Edits to a minibinder against a CHAD domain-containing protein

The target was a CHAD domain-containing protein from Comamonadaceae.

Target sequence: MTHQTSMPTSSSSSSTPEQLTAGYAQLQGFDAALLDAERRLKVAHHDFTRQQGPRPDSVYREVLRLREQSRLLLQQLADLFLREEHRLPRPVIGTPSRR

Starting binder sequence: SFLAGMSPAAQLYFRFLAAIERLLPRQDLEFKKQLKKWVEAAARKVRRDRELSREEKRILRRYIRYLLRKIDRGIEESREAERAAQ

This is the structural model for those sequences.
């Protein structure tokens, strides 16, 4: 039961640049794992369609999991990197809610 | 390396944008739209960032413009693929 999908962004004493740097390194790890898994999926799918291997369900699930983990981590990095947009509250004078 | 010639502040921008560019080709339409919003927010942040030199802002804005064009192309490709699947 080990998963390193989230960063300690709330109660940690790490600075924002340190947290971003650590998150970037983790995202590189996910990206490398994803490229490897996608490569393995391509080969396994080819083998399956030629009746030379099993349906690659486990590799496919691994690809989906890594994609989701990459998305979640990138979301966390974006929230952290862009949060200066939210640090200075401004007086609300008819703030429009537009779609 | 490319990043070694930039300030620490600029390097954080480039790492963020490069991560977006690397993930872009594998994303569905809705996440590509989210990536666009983040790049646009980064563009606004660059404009106001006092730790970036004028030259660093120029380079970052050029990369952002390129990346936005790439994302827009990816969005259009995803929309075309969804139409073709109907």

None of these binders was made or tested, and all structures and binding effects are predictions.

The first variant carried Q27→R, in a binder loop where the glutamine had hydrogen-bonded to target R71. Predicted binding was greatly reduced relative to the starting design, which remained the running best. The binder adopted a different pose, with the arginine salt-bridged to target E84 and touching L88. A positive charge beside target R71 may have disfavored the original arrangement.

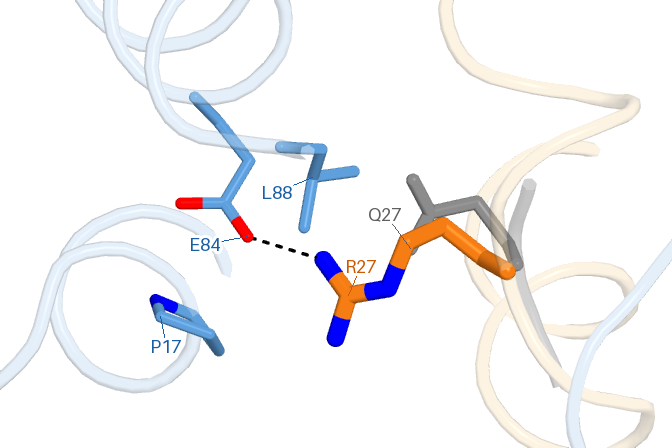
Q27→R with target P17, E84 and L88, the old binder laid onto the new pose (in close-ups, old side chains are gray, new ones orange and target residues blue). These views use one predicted model apiece and draw its polar contacts as dashes; the text counts only contacts that most of the models share.

W38→S replaced a tryptophan in the binder's second helix that had lain across target L74, Q75, A78 and L82. The edit was predicted to be severely damaging. Serine only grazed target A78 and L82, and the binder loop lost its polar links to target R71. So small a side chain probably could not cover this largely nonpolar patch.

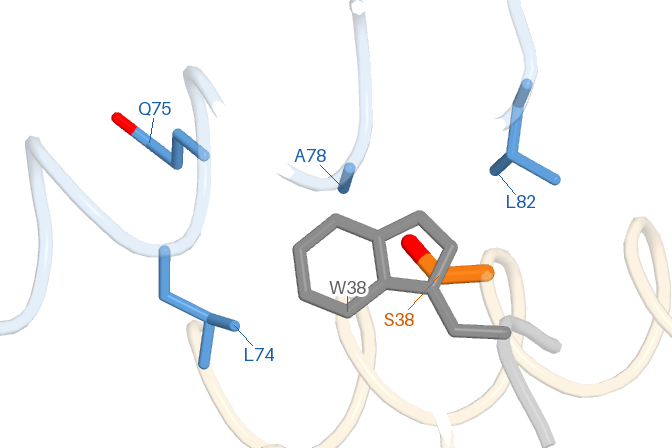
W38→S with target L74, Q75, A78 and L82.

L23→Y + A42→N + K45→Y altered two binder helices. In the first, L23 had touched target L27 and L74; in the second, A42 had brushed target L82 and K45 had rested against target F81. Predicted binding fell sharply. The variant could not be placed reliably, so contacts offered no explanation, and no single edit could be blamed.

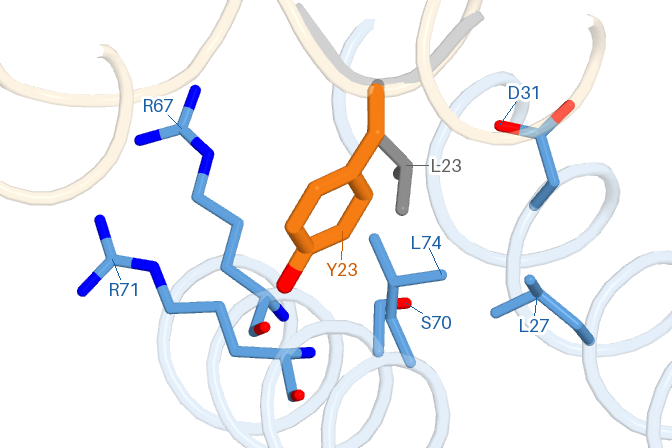
L23→Y, laid onto the earlier design's pose, with target L27, D31, R67, S70, R71 and L74.

Y13→R changed a first-helix tyrosine that had leaned on target F81. This was predicted to be damaging. Arginine still reached the same residue, so the contacts alone did not explain the result, though an aromatic ring may be the better partner for phenylalanine.

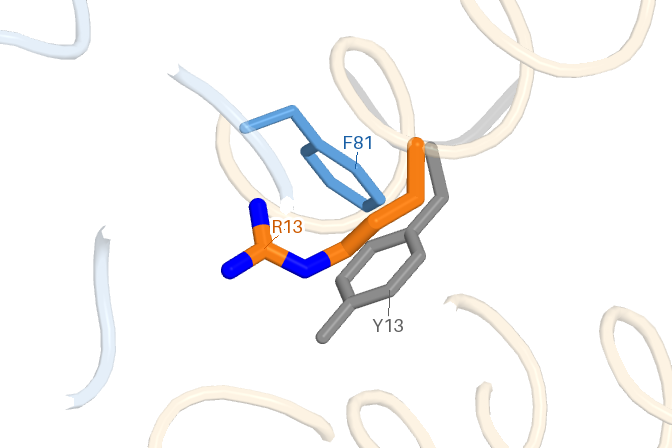
Y13→R with target F81.

Further along that helix, R22→M replaced an arginine lying against target D31. Predicted binding was essentially unchanged, and the edit was not kept. Methionine touched target L27 and D31, binder R26 gained a salt bridge to that aspartate, and binder Q27 lost its hydrogen bond to target R71. The gains and losses may have balanced.

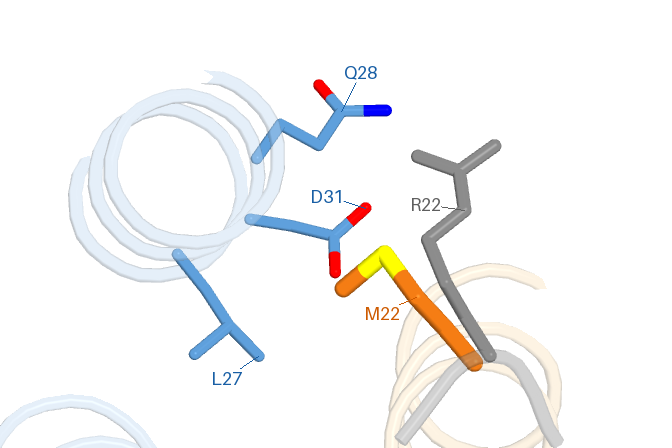
R22→M with target L27, Q28 and D31.

F16→Y + A19→Y + L23→R lay entirely in the first helix. Binder F16 had contacted target A78, F81 and L82, while binder L23 and, faintly, A19 had met target L27 and L74. The combination was predicted to be highly damaging. Y16 touched target L77, A78 and F81, Y19 met target L27, D31 and L74, and R23 formed a salt bridge with target D31 and a hydrogen bond with S70. Three larger, more polar side chains may have been costly to bury despite these contacts.

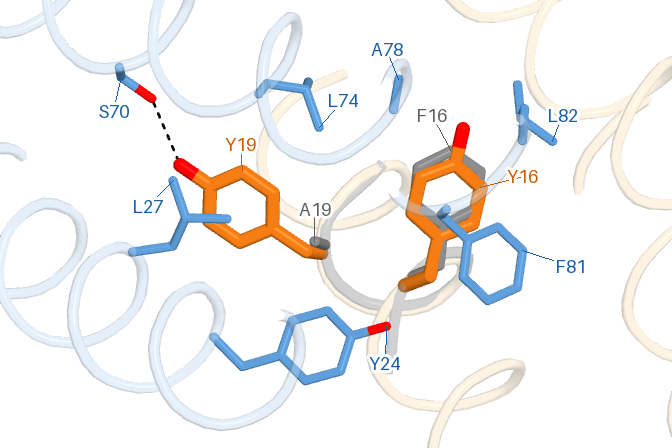
F16→Y + A19→Y with target Y24, L27, S70, L74, A78, F81 and L82.

In Y13→R + R22→F + D28→S, the old tyrosine had touched target F81, the arginine had touched target D31, and the loop aspartate had formed a salt bridge with target R71. Predicted binding was much reduced, and no dependable pose emerged. Y13→R had been unfavorable alone and probably contributed, but the other edits could not be judged separately.

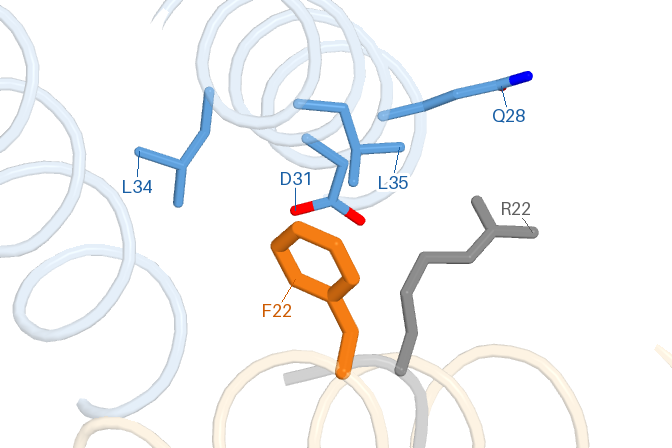
R22→F with target Q28, D31, L34 and L35.

F31→D replaced a second-helix phenylalanine that had sat against target R71 and L74. Predicted binding was reduced. The aspartate hardly reached target R71, and binder Q27 and D28 lost their bonds to it. Covering the arginine's nonpolar stem and the nearby leucine apparently mattered more here than offering an opposite charge.

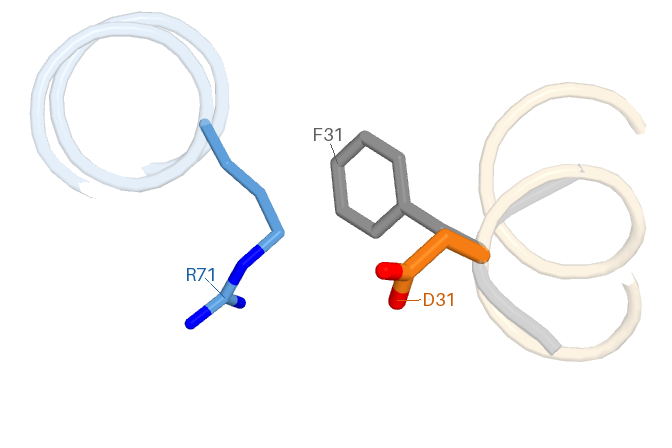
F31→D with target R71, the old binder laid onto the new pose.

R22→E reversed the charge of the binder residue resting on target D31. The reversal was predicted to be damaging. Glutamate kept only a glancing contact with the aspartate, consistent with repulsion between like charges, and binder D28 lost its salt bridge to target R71.

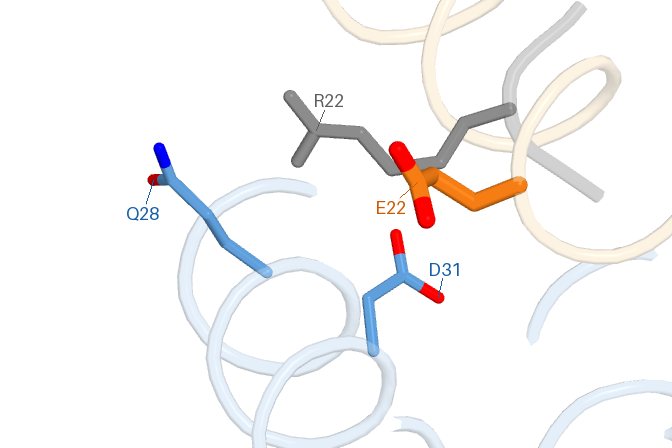
R22→E with target Q28 and D31.

At the end of the first helix, R26→Q exchanged an arginine that had been salt-bridged to target E38. It was predicted to be tolerated, with no clear gain, so the starting design remained the running best. Glutamine lay against target R67, while binder R22 took over the bridge to target E38, perhaps compensating. The loop's bonds to target R71 disappeared, suggesting that they were not essential.

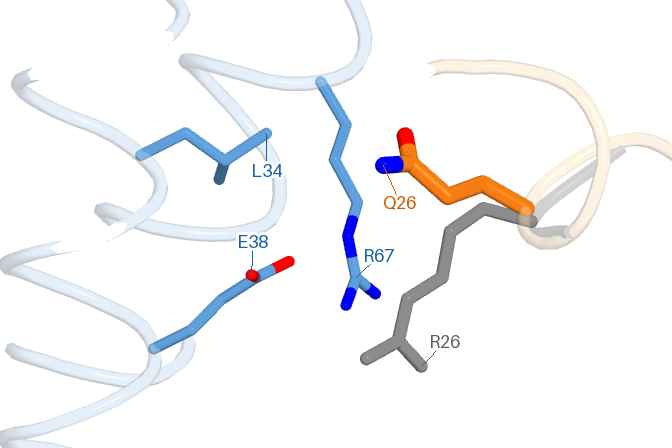
R26→Q with target L34, E38 and R67, the old binder laid onto the new pose.

L12→Q + R15→L + R26→F spanned the first helix, where L12 had touched target P17 and L20, R15 had met target Y24, and R26 had paired with target E38. Predicted binding was improved, and this variant became the running best. Q12 skimmed target L20, Y24 and F81, L15 stayed against target Y24, and F26 spread over target D31, L34, L35 and E38. Binder F16 gained a backbone hydrogen bond to target Y24, although the loop again lost its bonds to target R71. Covering the two leucines with a ring plausibly helped, but no edit was tried alone.

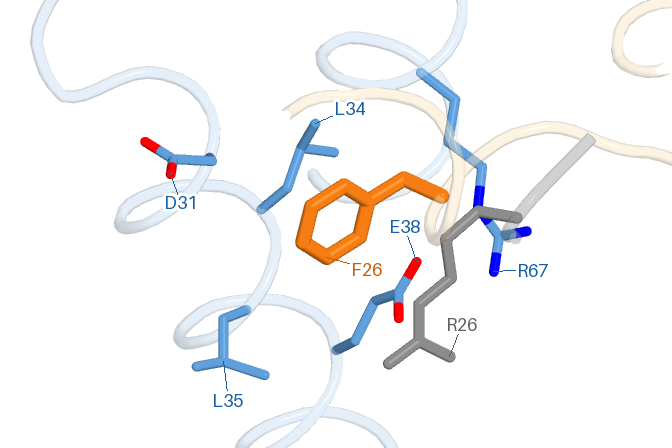
R26→F with target D31, L34, L35, E38 and R67.

Q12→L + F26→R + W38→Y reverted the lightly engaged Q12 and the F26 covering target L34 and L35, and changed the tryptophan over target L74, Q75, A78 and L82. Against the new running best, predicted binding was reduced. L12 regained target P17 and L20, and R26 touched target L34 and L35 while bridging to D31 and E38, but Y38 missed target L74. Poorer nonpolar coverage at binder position 26, 38 or both may have been responsible.

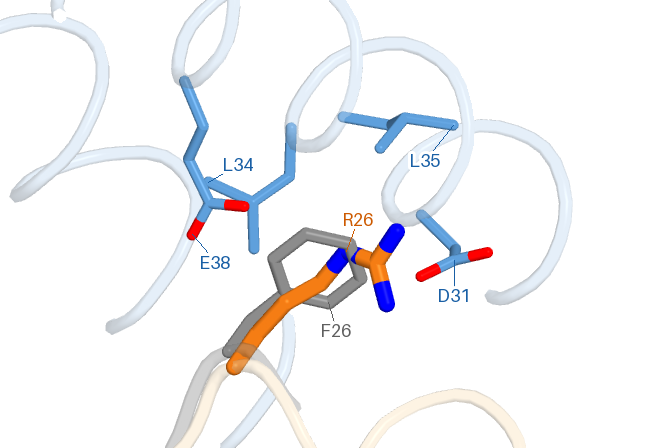
F26→R with target D31, L34, L35 and E38.

R22→Q replaced an arginine that, in the running best, formed a salt bridge with target D31. The edit was predicted to be damaging. Glutamine touched target L27 instead, and binder F16 lost its backbone bond to target Y24. Losing the charge pair was a likely cause; methionine had been tolerated in the starting design, where this bridge was absent.

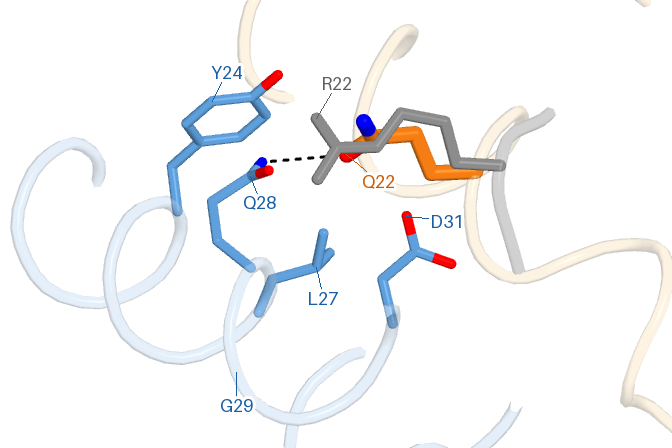
R22→Q with target Y24, L27, Q28, G29 and D31.

L23→Q changed a first-helix leucine that now sat among target L27, D31, S70 and L74. It was predicted to be advantageous and joined the three retained edits in the running best. Glutamine kept contact with both leucines and hydrogen-bonded to target D31 and S70, while binder Q27 switched its hydrogen bond from target S70 to R71. The new side chain seemed to suit this mixed site, its stem meeting the leucines and its amide satisfying the polar groups.

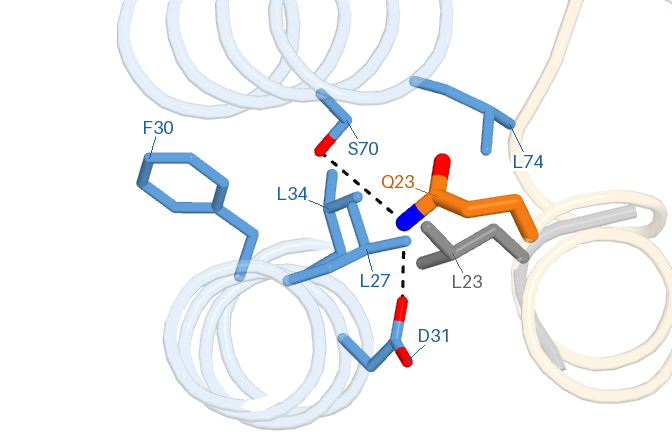
L23→Q with target L27, F30, D31, L34, S70 and L74.

A19→M + Q27→L + F31→L came next. Binder A19 had touched target Y24, Q27 had bonded to target R71, and F31 had covered target R71 and L74. Predicted binding dropped steeply. M19 reached target Y24, L27 and L74, but the loop leucine only brushed target L74, and L31 retained just target R71. Binder F26 also lost contact with target L34, E38 and R67. The region around the loop probably loosened, though the edits' shares were unclear.

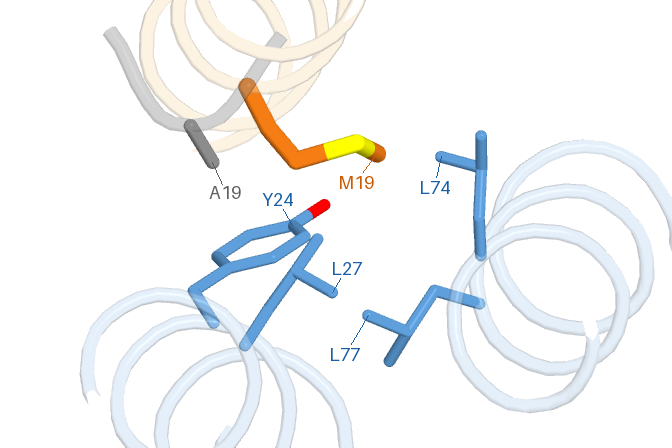
A19→M with target Y24, L27, L74 and L77.

Q27→A shortened the loop glutamine that both lay against target R71 and hydrogen-bonded to it. This was predicted to be damaging. Alanine made no stable target contact, and binder F26 lost its backbone hydrogen bond to target R67. Since earlier variants had shed the bond to target R71 without penalty, the glutamine may also have helped by positioning the end of the helix.

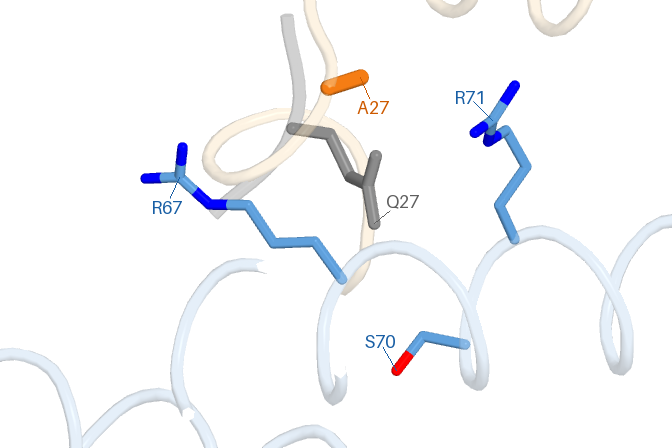
Q27→A with target R67, S70 and R71.

In L15→E + F16→S + Q27→L, the old leucine had touched target Y24, the phenylalanine had met target A78, F81 and L82, and the glutamine had bonded to target R71. The set was predicted to be severely damaging. There was no trustworthy pose to interpret, although the loss of two nonpolar side chains from the first helix was a plausible contributor.

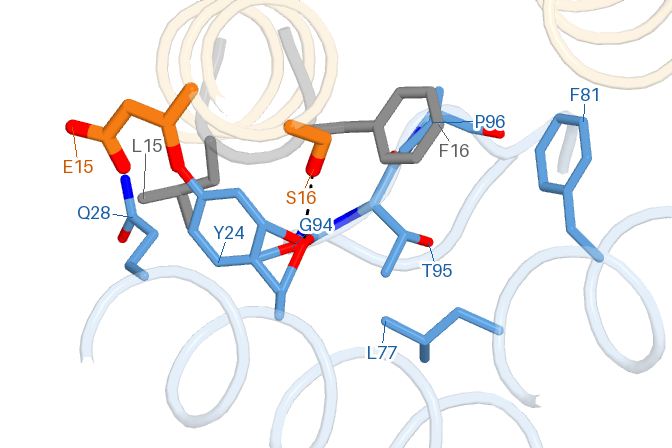
L15→E + F16→S with target Y24, Q28, L77, F81, G94, T95 and P96.

The best design overall carried L12→Q + R15→L + L23→Q + R26→F. Its predicted binding was greatly improved over the start, and its interface was modelled with confidence.

Final binder sequence: SFLAGMSPAAQQYFLFLAAIERQLPFQDLEFKKQLKKWVEAAARKVRRDRELSREEKRILRRYIRYLLRKIDRGIEESREAERAAQ

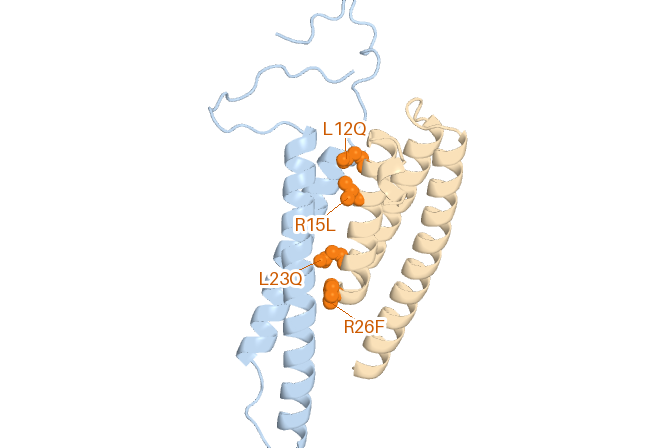
The final complex, with the target pale blue, the binder pale orange and the side chains that differ from the start as orange spheres.

The predictions favored aromatic binder residues along the target helix from R71 to L82. Single edits supported binder Y13, F31 and W38, while F16 was changed only in combinations. Binder I20, A41 and K45 completed that face. The favored design also placed nonpolar L15 and A19 against target Y24 and F26 over target L34 and L35, though their separate contributions were not established.

Beside these patches, the predictions favored matched polar partners: binder R22 paired with target D31, binder Q23 bonded to target D31 and S70, and binder Q27 against target R71. They disfavored small or charged replacements for the aromatic residues, a negative charge at binder position 22, arginine or alanine at 27, and the introduction of larger polar side chains together at 16, 19 and 23.